Shaping a minibinder against a fibroblast growth factor 1-like protein

Our target is a fibroblast growth factor 1-like protein from the insect group Phylloxeroidea, or possibly one domain of it. The site is built mainly from strands and loops, and it mixes hydrophobic side chains with charged ones.

Here is the target: MDQQKTHQTTKKKENENIEKTLQCGELSVQFVKDTHNTTSVTNSPMRHYGRRMKLNCRSGYCLAILPDGTVTSSDDDLNKFCVIEFTSMLPGHVRIRGVESNLYLAMNKQSILYGESNPKKKSTIFIEQPQGPYSTFLSFKHQHKNWFVAIKKNGKIKLGSQTRRGQNSTNFLPLMV

And here is our starting minibinder, 63 residues long: NRQFRFLARFLDRFVRGGFKPPSREELEELREALEYLAEFGVSEDDSIFRSALRIYEEYEAQQ

Modelled complex:
């Protein structure tokens, strides 16, 4: 409980720099036409903004954010709580808003996903990185622990502390609705 | 736009089919639609286009 200060000072300085950049203007969709070979940073995060999407996990479920703040999954194509929008102004860094619930996907210090009402919290920032044709979503606040958003094959949300890069449960295909 | 609708249907089948590798015929159909969209002025920042392109590139490299 009390070790927060020493560790937080170094971590807070890094997070403050990135957070300050993420809070500058929102917006502009920047498109760079590439032929075939695209560096993922410029293209991936900017192409999602303002579009309603579902996050289809390789496990067979979509991520859902319920109005009571519960994060769960669904295999029902008509589940409105699976509809999300990405927001962010920095390449590779996104917030994920459940459109119907108006809550932001977040991860707490126990690696549990929840819906957060305050979009400015650092717990709502995820780093989107490609993994083959899929996207992964690494917690920004807990990135040194490699905690990812994941859904198990049985449909339960996987704790971030049980994730690692490369697991199918961390691989998502965002698709427009 | 017919090519975007084709890509959207492909992506839906890919997901509902359990993310199985596309067949050689499906890869050829993807290639044609993607090349048309890249050449004739549709936005390449569309998430449908980019998702289909990433699937095409992943599995074409395995051919």
């Amino acid at each position: 409980m009390d070790q927060q200060k020493t560790h937080q000072t170094t971590k807070k300085k890094e997070n403050e720099n990135i957070e300050k950049t993420l809070q500058c203007g929102e917006l502009s969709v920047q498109f760079v036409k590439d032929t075939h070979n695209t560096t993922s940073v410029t293209n991936s995060p900017m192409r999602h903004y303002g579009r309603r999407m579902k996050l289809n996990c390789r496990s067979g479920y979509c991520l859902a954010i319920l109005p009571d703040g519960t994060v769960t999954s669904s295999d029902d194509d008509l589940n409105k709580f699976c509809v999300i929008e990405f927001t962010s102004m920095l390449p590779g860094h996104v917030r994920i808003r459940g459109v119907e619930s108006n809550l932001y996907l977040a991860m707490n210090k126990q690696s549990i996903l929840y819906g957060e009402s305050n979009p400015k919290k650092k717990s709502t920032i995820f780093i989107e990185q490609p993994q083959g044709p899929y996207s992964t979503f690494l917690s920004f606040k807990h990135q040194h622990k490699n905690w990812f958003v994941a859904i198990k094959k049985n449909g339960k949300i996987k704790l971030g502390s049980q994730t690692r890069r490369g697991q199918n449960s961390t691989n998502f295909l965002p698709l427009m609705v | 736009n017919r090519q975007f609708r084709f890509l959207a249907r492909f992506l839906d089948r890919f997901v509902r089919g359990g993310f199985k590798p596309p067949s050689r015929e499906e890869l050829e159909e993807l290639r044609e639609a993607l090349e048309y969209l890249a050449e004739f002025g549709v936005s390449e920042d569309d998430s449908i286009f980019r998702s289909a392109l990433r699937i095409y590139e992943e599995y074409e490299a395995q051919q």

All the structures and binding effects here are computed, not measured.

At the start, the binder's first helix rests L11 on target L175 and V15 on target N56, while its R16 forms a salt bridge with target D77. In the following loop, binder F19 lies against target C57, R58 and Y134. The third helix brings I48 to target M176, R50 to target R47, and R54, I55 and E58 to target P133. Each round makes substitutions in the best binder so far, which we call the baseline.

We begin with F19→Q and R54→L, after which predicted affinity is lower. The original side chains touch the target's C57, R58, Y134 patch and its P133, respectively, and the variant cannot be placed reliably. A polar amide may be a poor stand-in for an aromatic ring, but either substitution could be responsible.

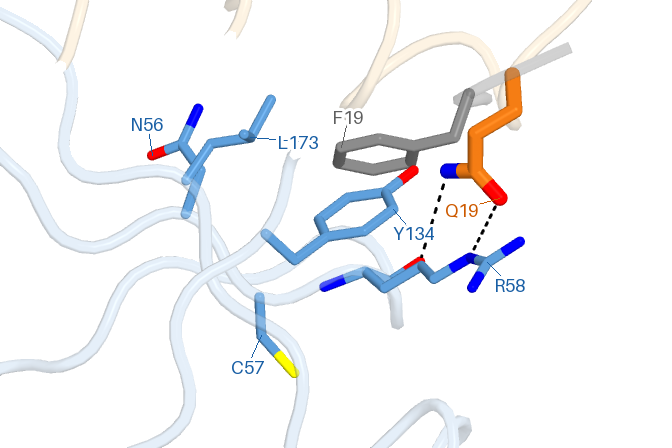
F19→Q near target C57, R58 and Y134, with the old side chain gray, the new one orange and target residues blue. In every panel, a dashed line is a polar contact in that particular model; the text goes by what most predictions agree on, which may be fewer bonds.

In round two, the E57→Q and E58→Y variant is expected to bind more tightly than the baseline. Position 57 makes no lasting contact either way. Y58 covers target G132 as well as P133, plausibly because a flat ring suits a glycine and proline surface. The binder also shifts, bringing its S47 onto target M176. We keep both substitutions, with the credit shared.

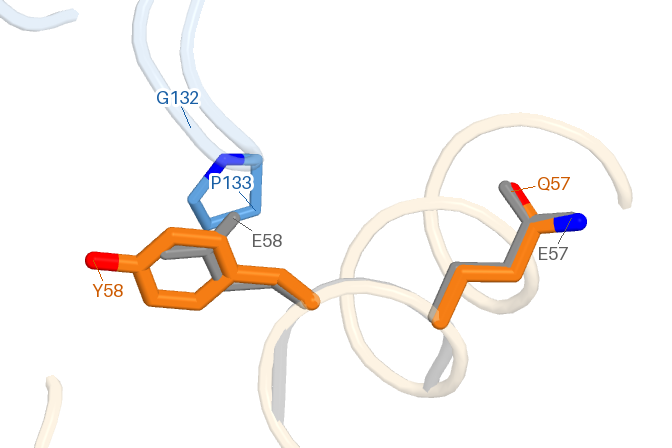
E58→Y and E57→Q with target G132 and P133, the old binder overlaid on the new pose.

Round three tries two loop substitutions, F19→L and S43→T, and predicted affinity goes down sharply. No dependable binding arrangement emerges. Since binder S43 has no regular partner, suspicion falls on losing the F19 ring from target C57, R58 and Y134. Being hydrophobic may not be enough there.

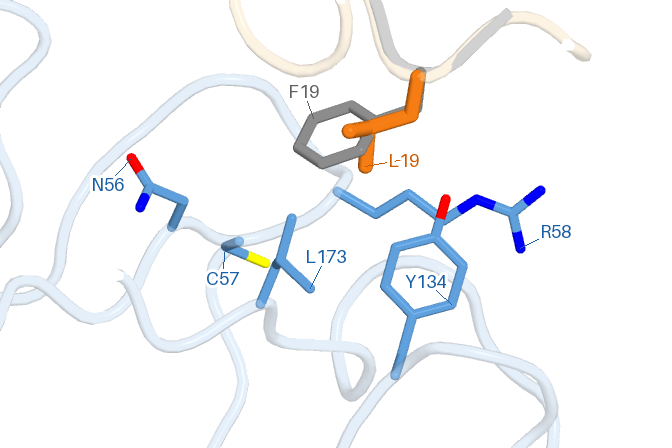
F19→L near target C57, R58 and Y134, the variant overlaid on the earlier pose.

Swapping in I48→T and S51→N, both on the third helix, gives a stronger predicted binder in round four. The smaller T48 keeps only a trace of the contact with target M176. But where S51 merely grazes target L173, P174 and L175, N51 sits against L173 and hydrogen-bonds to the P174 backbone. The longer amide may explain the gain, though the pose also shifts and binder R50 gains a hydrogen bond to the backbone of target V41. Both substitutions join the baseline.

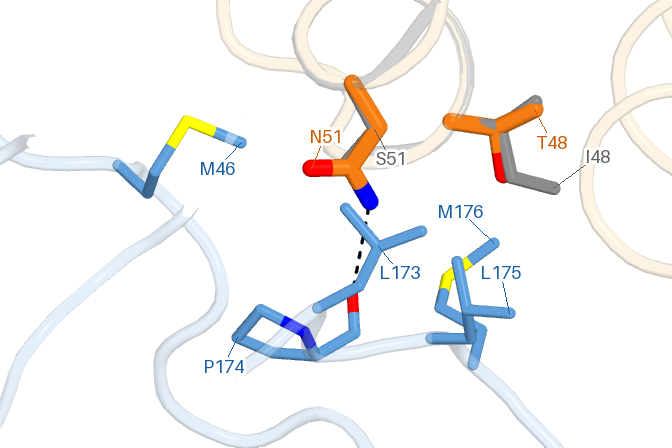
S51→N and I48→T with target L173, P174 and M176, the old binder overlaid on the new pose.

Carrying R54→Y, the round five design is predicted to be a much weaker binder. In the current baseline, R54 hydrogen-bonds to the backbone of target T42 and S44 and leans on M46 and P133. With tyrosine, the placement becomes uncertain. The ring probably cannot replace arginine's flexible reach and multiple hydrogen-bond donors.

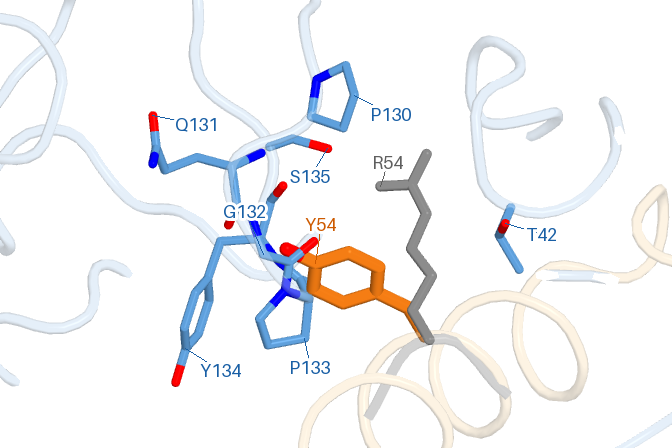
R54→Y near target T42, P133 and S135, the variant overlaid on the earlier pose.

After R50→I in round six, computed affinity is about the same. R50 hydrogen-bonds to the backbone of target V41, S44 and P45 and touches V41 and M46. Isoleucine, in a shifted pose, keeps only the packing against V41. Those hydrogen bonds appear dispensable, but with nothing gained, the baseline stays.

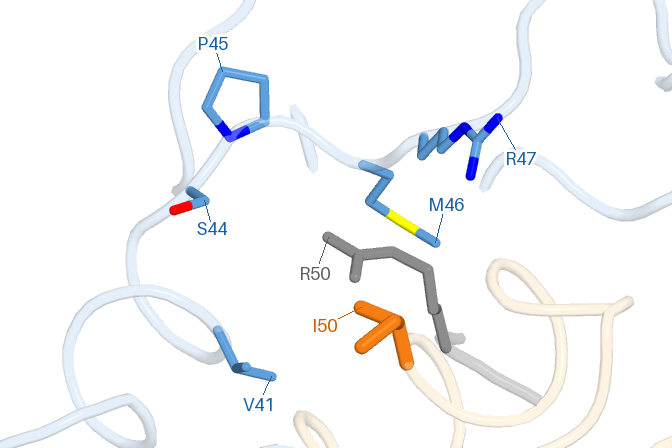
R50→I with target V41, S44, P45 and M46.

Round seven's F19→D and R54→E variant is expected to bind far less tightly, and it finds no convincing position on the target. One carboxylate replaces the ring against target C57, R58 and Y134, and another replaces the donor to the T42 and S44 backbone. Either could plausibly do the damage.

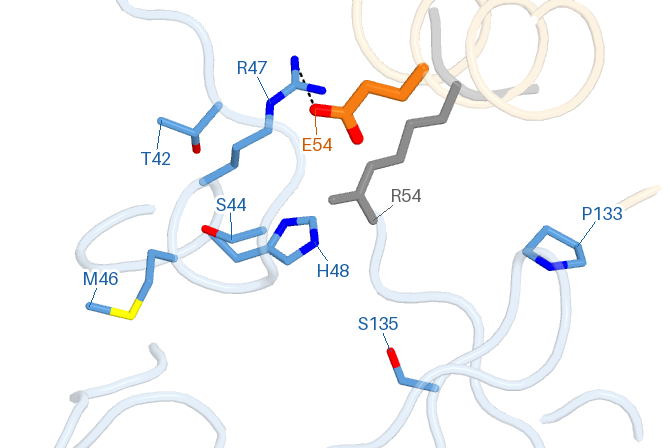
R54→E with target T42, S44, M46 and P133.

Predicted affinity for Y56→L, in round eight, stays about the same. On the third helix, Y56 touches target V32, while leucine has no consistent partner. The binder shifts and its R50 loses hydrogen bonds to target V41 and S44, again suggesting that they matter little. We retain tyrosine.

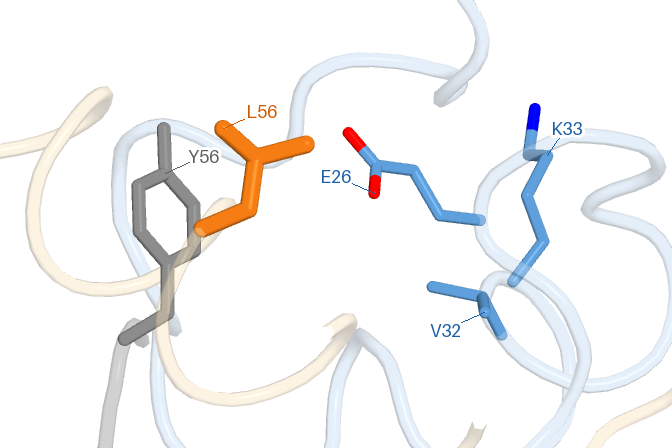
Y56→L with target E26, V32 and K33.

Swapping in E35→V and R50→L leaves a much weaker predicted binder in round nine. Position 35, on the second helix, lets go of target V29. In the shifted pose, L50 touches V29 in place of arginine's contacts with V41, S44, P45 and M46. Since isoleucine at 50 gives up the same hydrogen bonds harmlessly, the contacts do not explain so large a drop.

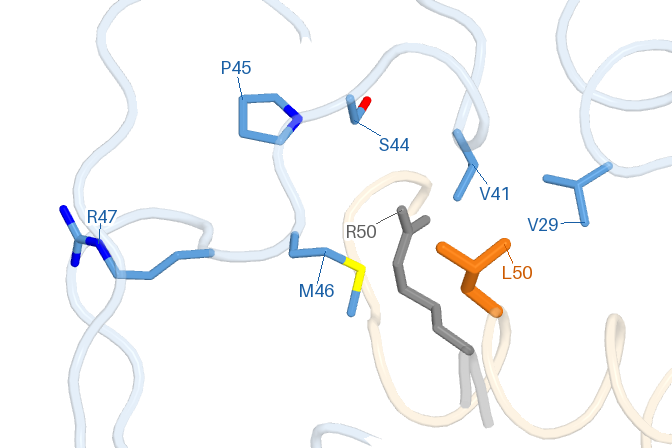
R50→L with target V29, V41, S44 and P45.

Carrying E35→T and Y59→M, the round ten design is predicted to bind much like the baseline. Position 35 loses target V29, and position 59, on the third helix, loses its faint contact with target R58 and Y134. The pose shifts, and binder R50 again releases target V41 and S44. None of this seems essential, and neither substitution is kept.

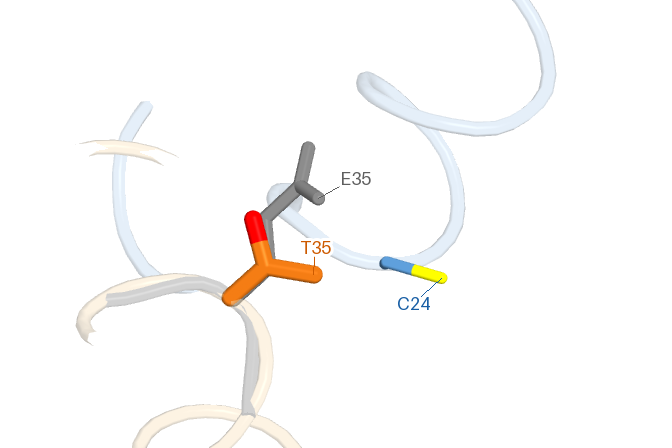
E35→T with target C24, the old binder overlaid on the new pose.

After F19→Q and R54→M in round eleven, modelled affinity is far lower. The complex is too uncertain to show new contacts. Glutamine lacks the ring that meets target C57, R58 and Y134, and methionine cannot donate arginine's hydrogen bonds to target T42 and S44, so both may contribute.

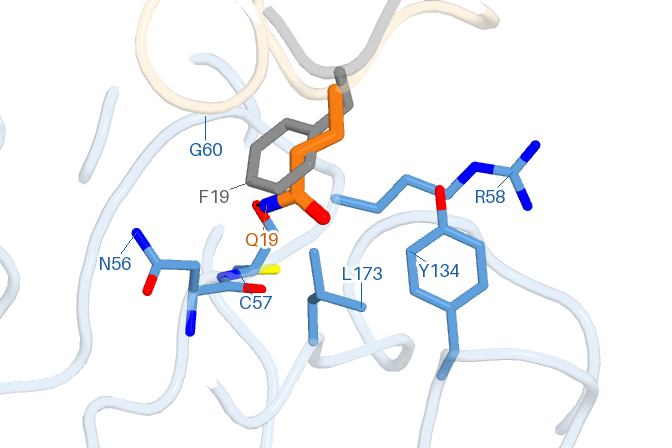
F19→Q with target C57, R58, G60 and Y134.

In round twelve, the N51→D and Q57→E variant is expected to bind much less tightly. In the baseline both amides hydrogen-bond to target backbone, N51 at P174 and Q57, by now, at V32. The variant has no trustworthy pose. Carboxylates are similar in size to these amides but cannot donate hydrogen bonds, which may be the trouble. Earlier designs do dock with E57, so position 51 is the likelier cause.

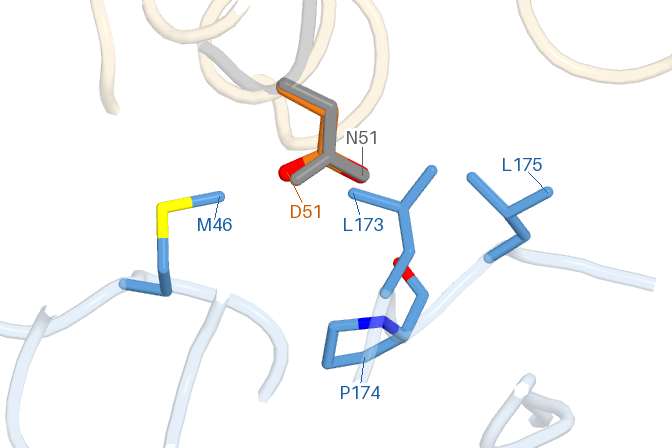
N51→D near target L173, P174 and L175, the variant overlaid on the earlier pose.

Round thirteen brings R16→Y and I55→M, and predicted affinity falls steeply. The salt bridge to target D77 becomes a hydrogen bond and ring contact, and M55 only skims target P133, where isoleucine sits firmly. As the binder shifts, its R54 gains a hydrogen bond to target S135 and its R50 loses those to V41 and S44. The cost could lie in the lost charge pair, the looser packing, or both.

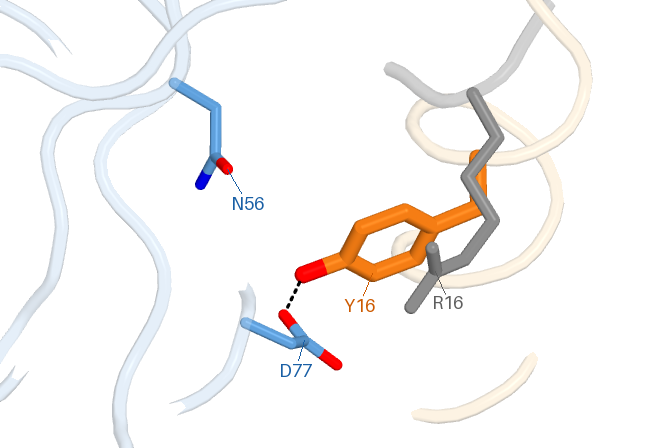
R16→Y with target N56 and D77.

Swapping in F14→L and N51→K makes a far weaker predicted binder in round fourteen. On the first helix, F14 lies against target Y134 and L173, and leucine holds neither. K51 still hydrogen-bonds to the backbone of target P174 but loses L173, and the binder docks differently. That hydrogen bond apparently cannot compensate for the lost packing.

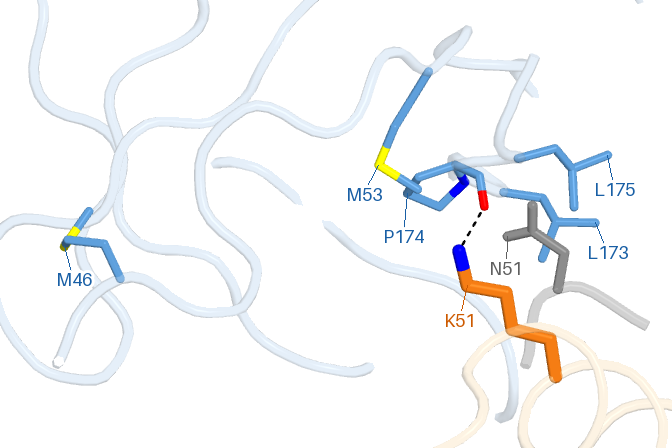
N51→K with target L173, P174 and L175.

Carrying S47→P, the round fifteen design is predicted to be a stronger binder than the baseline. Serine only brushes target M46, R47, M53 and M176, whereas proline settles against R51, M53 and M176. Its nonpolar ring likely suits the methionines, and proline is often comfortable near the start of a helix, as it is here. The pose shifts, and binder R50 gives up its hydrogen bonds to target V41 and S44. We carry P47 forward.

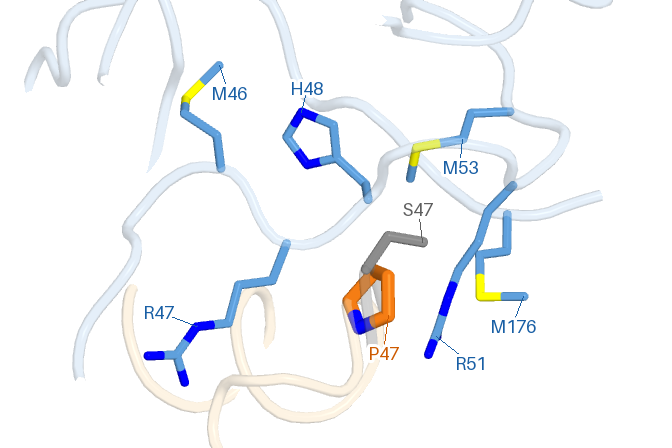
S47→P with target R51, M53 and M176.

After N51→H in round sixteen, computed affinity is much lower. Histidine touches target L173 and P174 in a shifted pose, but asparagine's backbone hydrogen bond is gone. Together with the aspartate and lysine variants, this suggests that position 51 needs the hydrogen bond and a close fit at once.

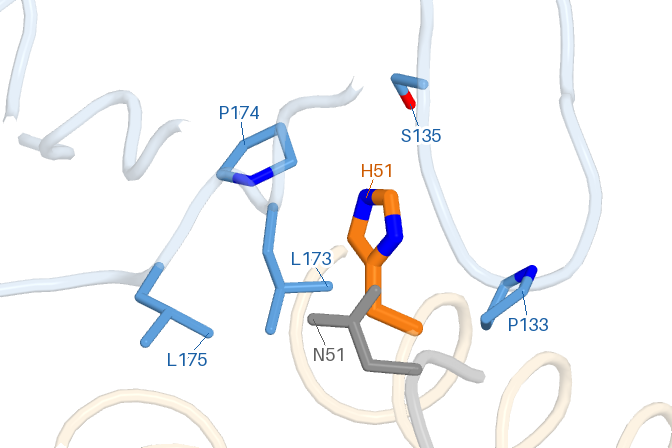
N51→H with target L173, P174 and L175.

In round seventeen, the E35→S and D45→V variant is expected to bind about as well as the baseline. With a shift in pose, position 35 trades a glancing contact with target Q23 for one with I18. Valine removes the packing and salt bridge between binder loop residue D45 and target R47, so that charge pair seems to add little. The baseline stands.

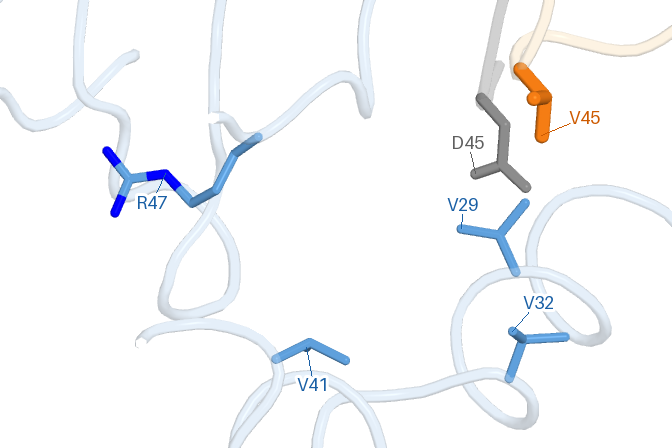
D45→V with target V29, V32, V41 and R47.

The best design is therefore the one from round fifteen, carrying S47→P, I48→T, S51→N, E57→Q and E58→Y. It is predicted to bind far better than the start, with a confidently modelled interface.

Here is its sequence: NRQFRFLARFLDRFVRGGFKPPSREELEELREALEYLAEFGVSEDDPTFRNALRIYQYYEAQQ

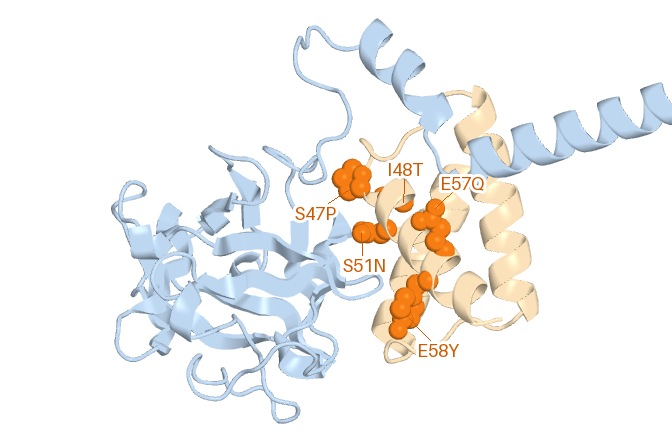
The whole final complex, with the target pale blue, the binder pale orange and side chains that differ from the start as orange spheres.

So what does this target want? From the binder's first helix and loop, the predictions favor aromatic rings at 14 and 19, the first against target Y134 and L173, the second against C57, R58 and Y134, along with arginine at 16 facing D77. That evidence all comes from paired substitutions, and the contacts of binder L11 and V15 persist untested. On the third helix, they favor proline at 47 against target M53 and M176, a compact amide at 51 that reaches both L173 and the P174 backbone, and arginine at 54. With less certainty, they favor isoleucine at 55 and tyrosine at 58 around target P133.

The predictions argue against acidic replacements at binder positions 19, 51 and 54, leucine in place of either phenylalanine, a larger side chain at 51, and tyrosine at 54. Binder positions 35, 45, 50, 56 and 59 each tolerate some change, although E35→V with R50→L is a combination to avoid.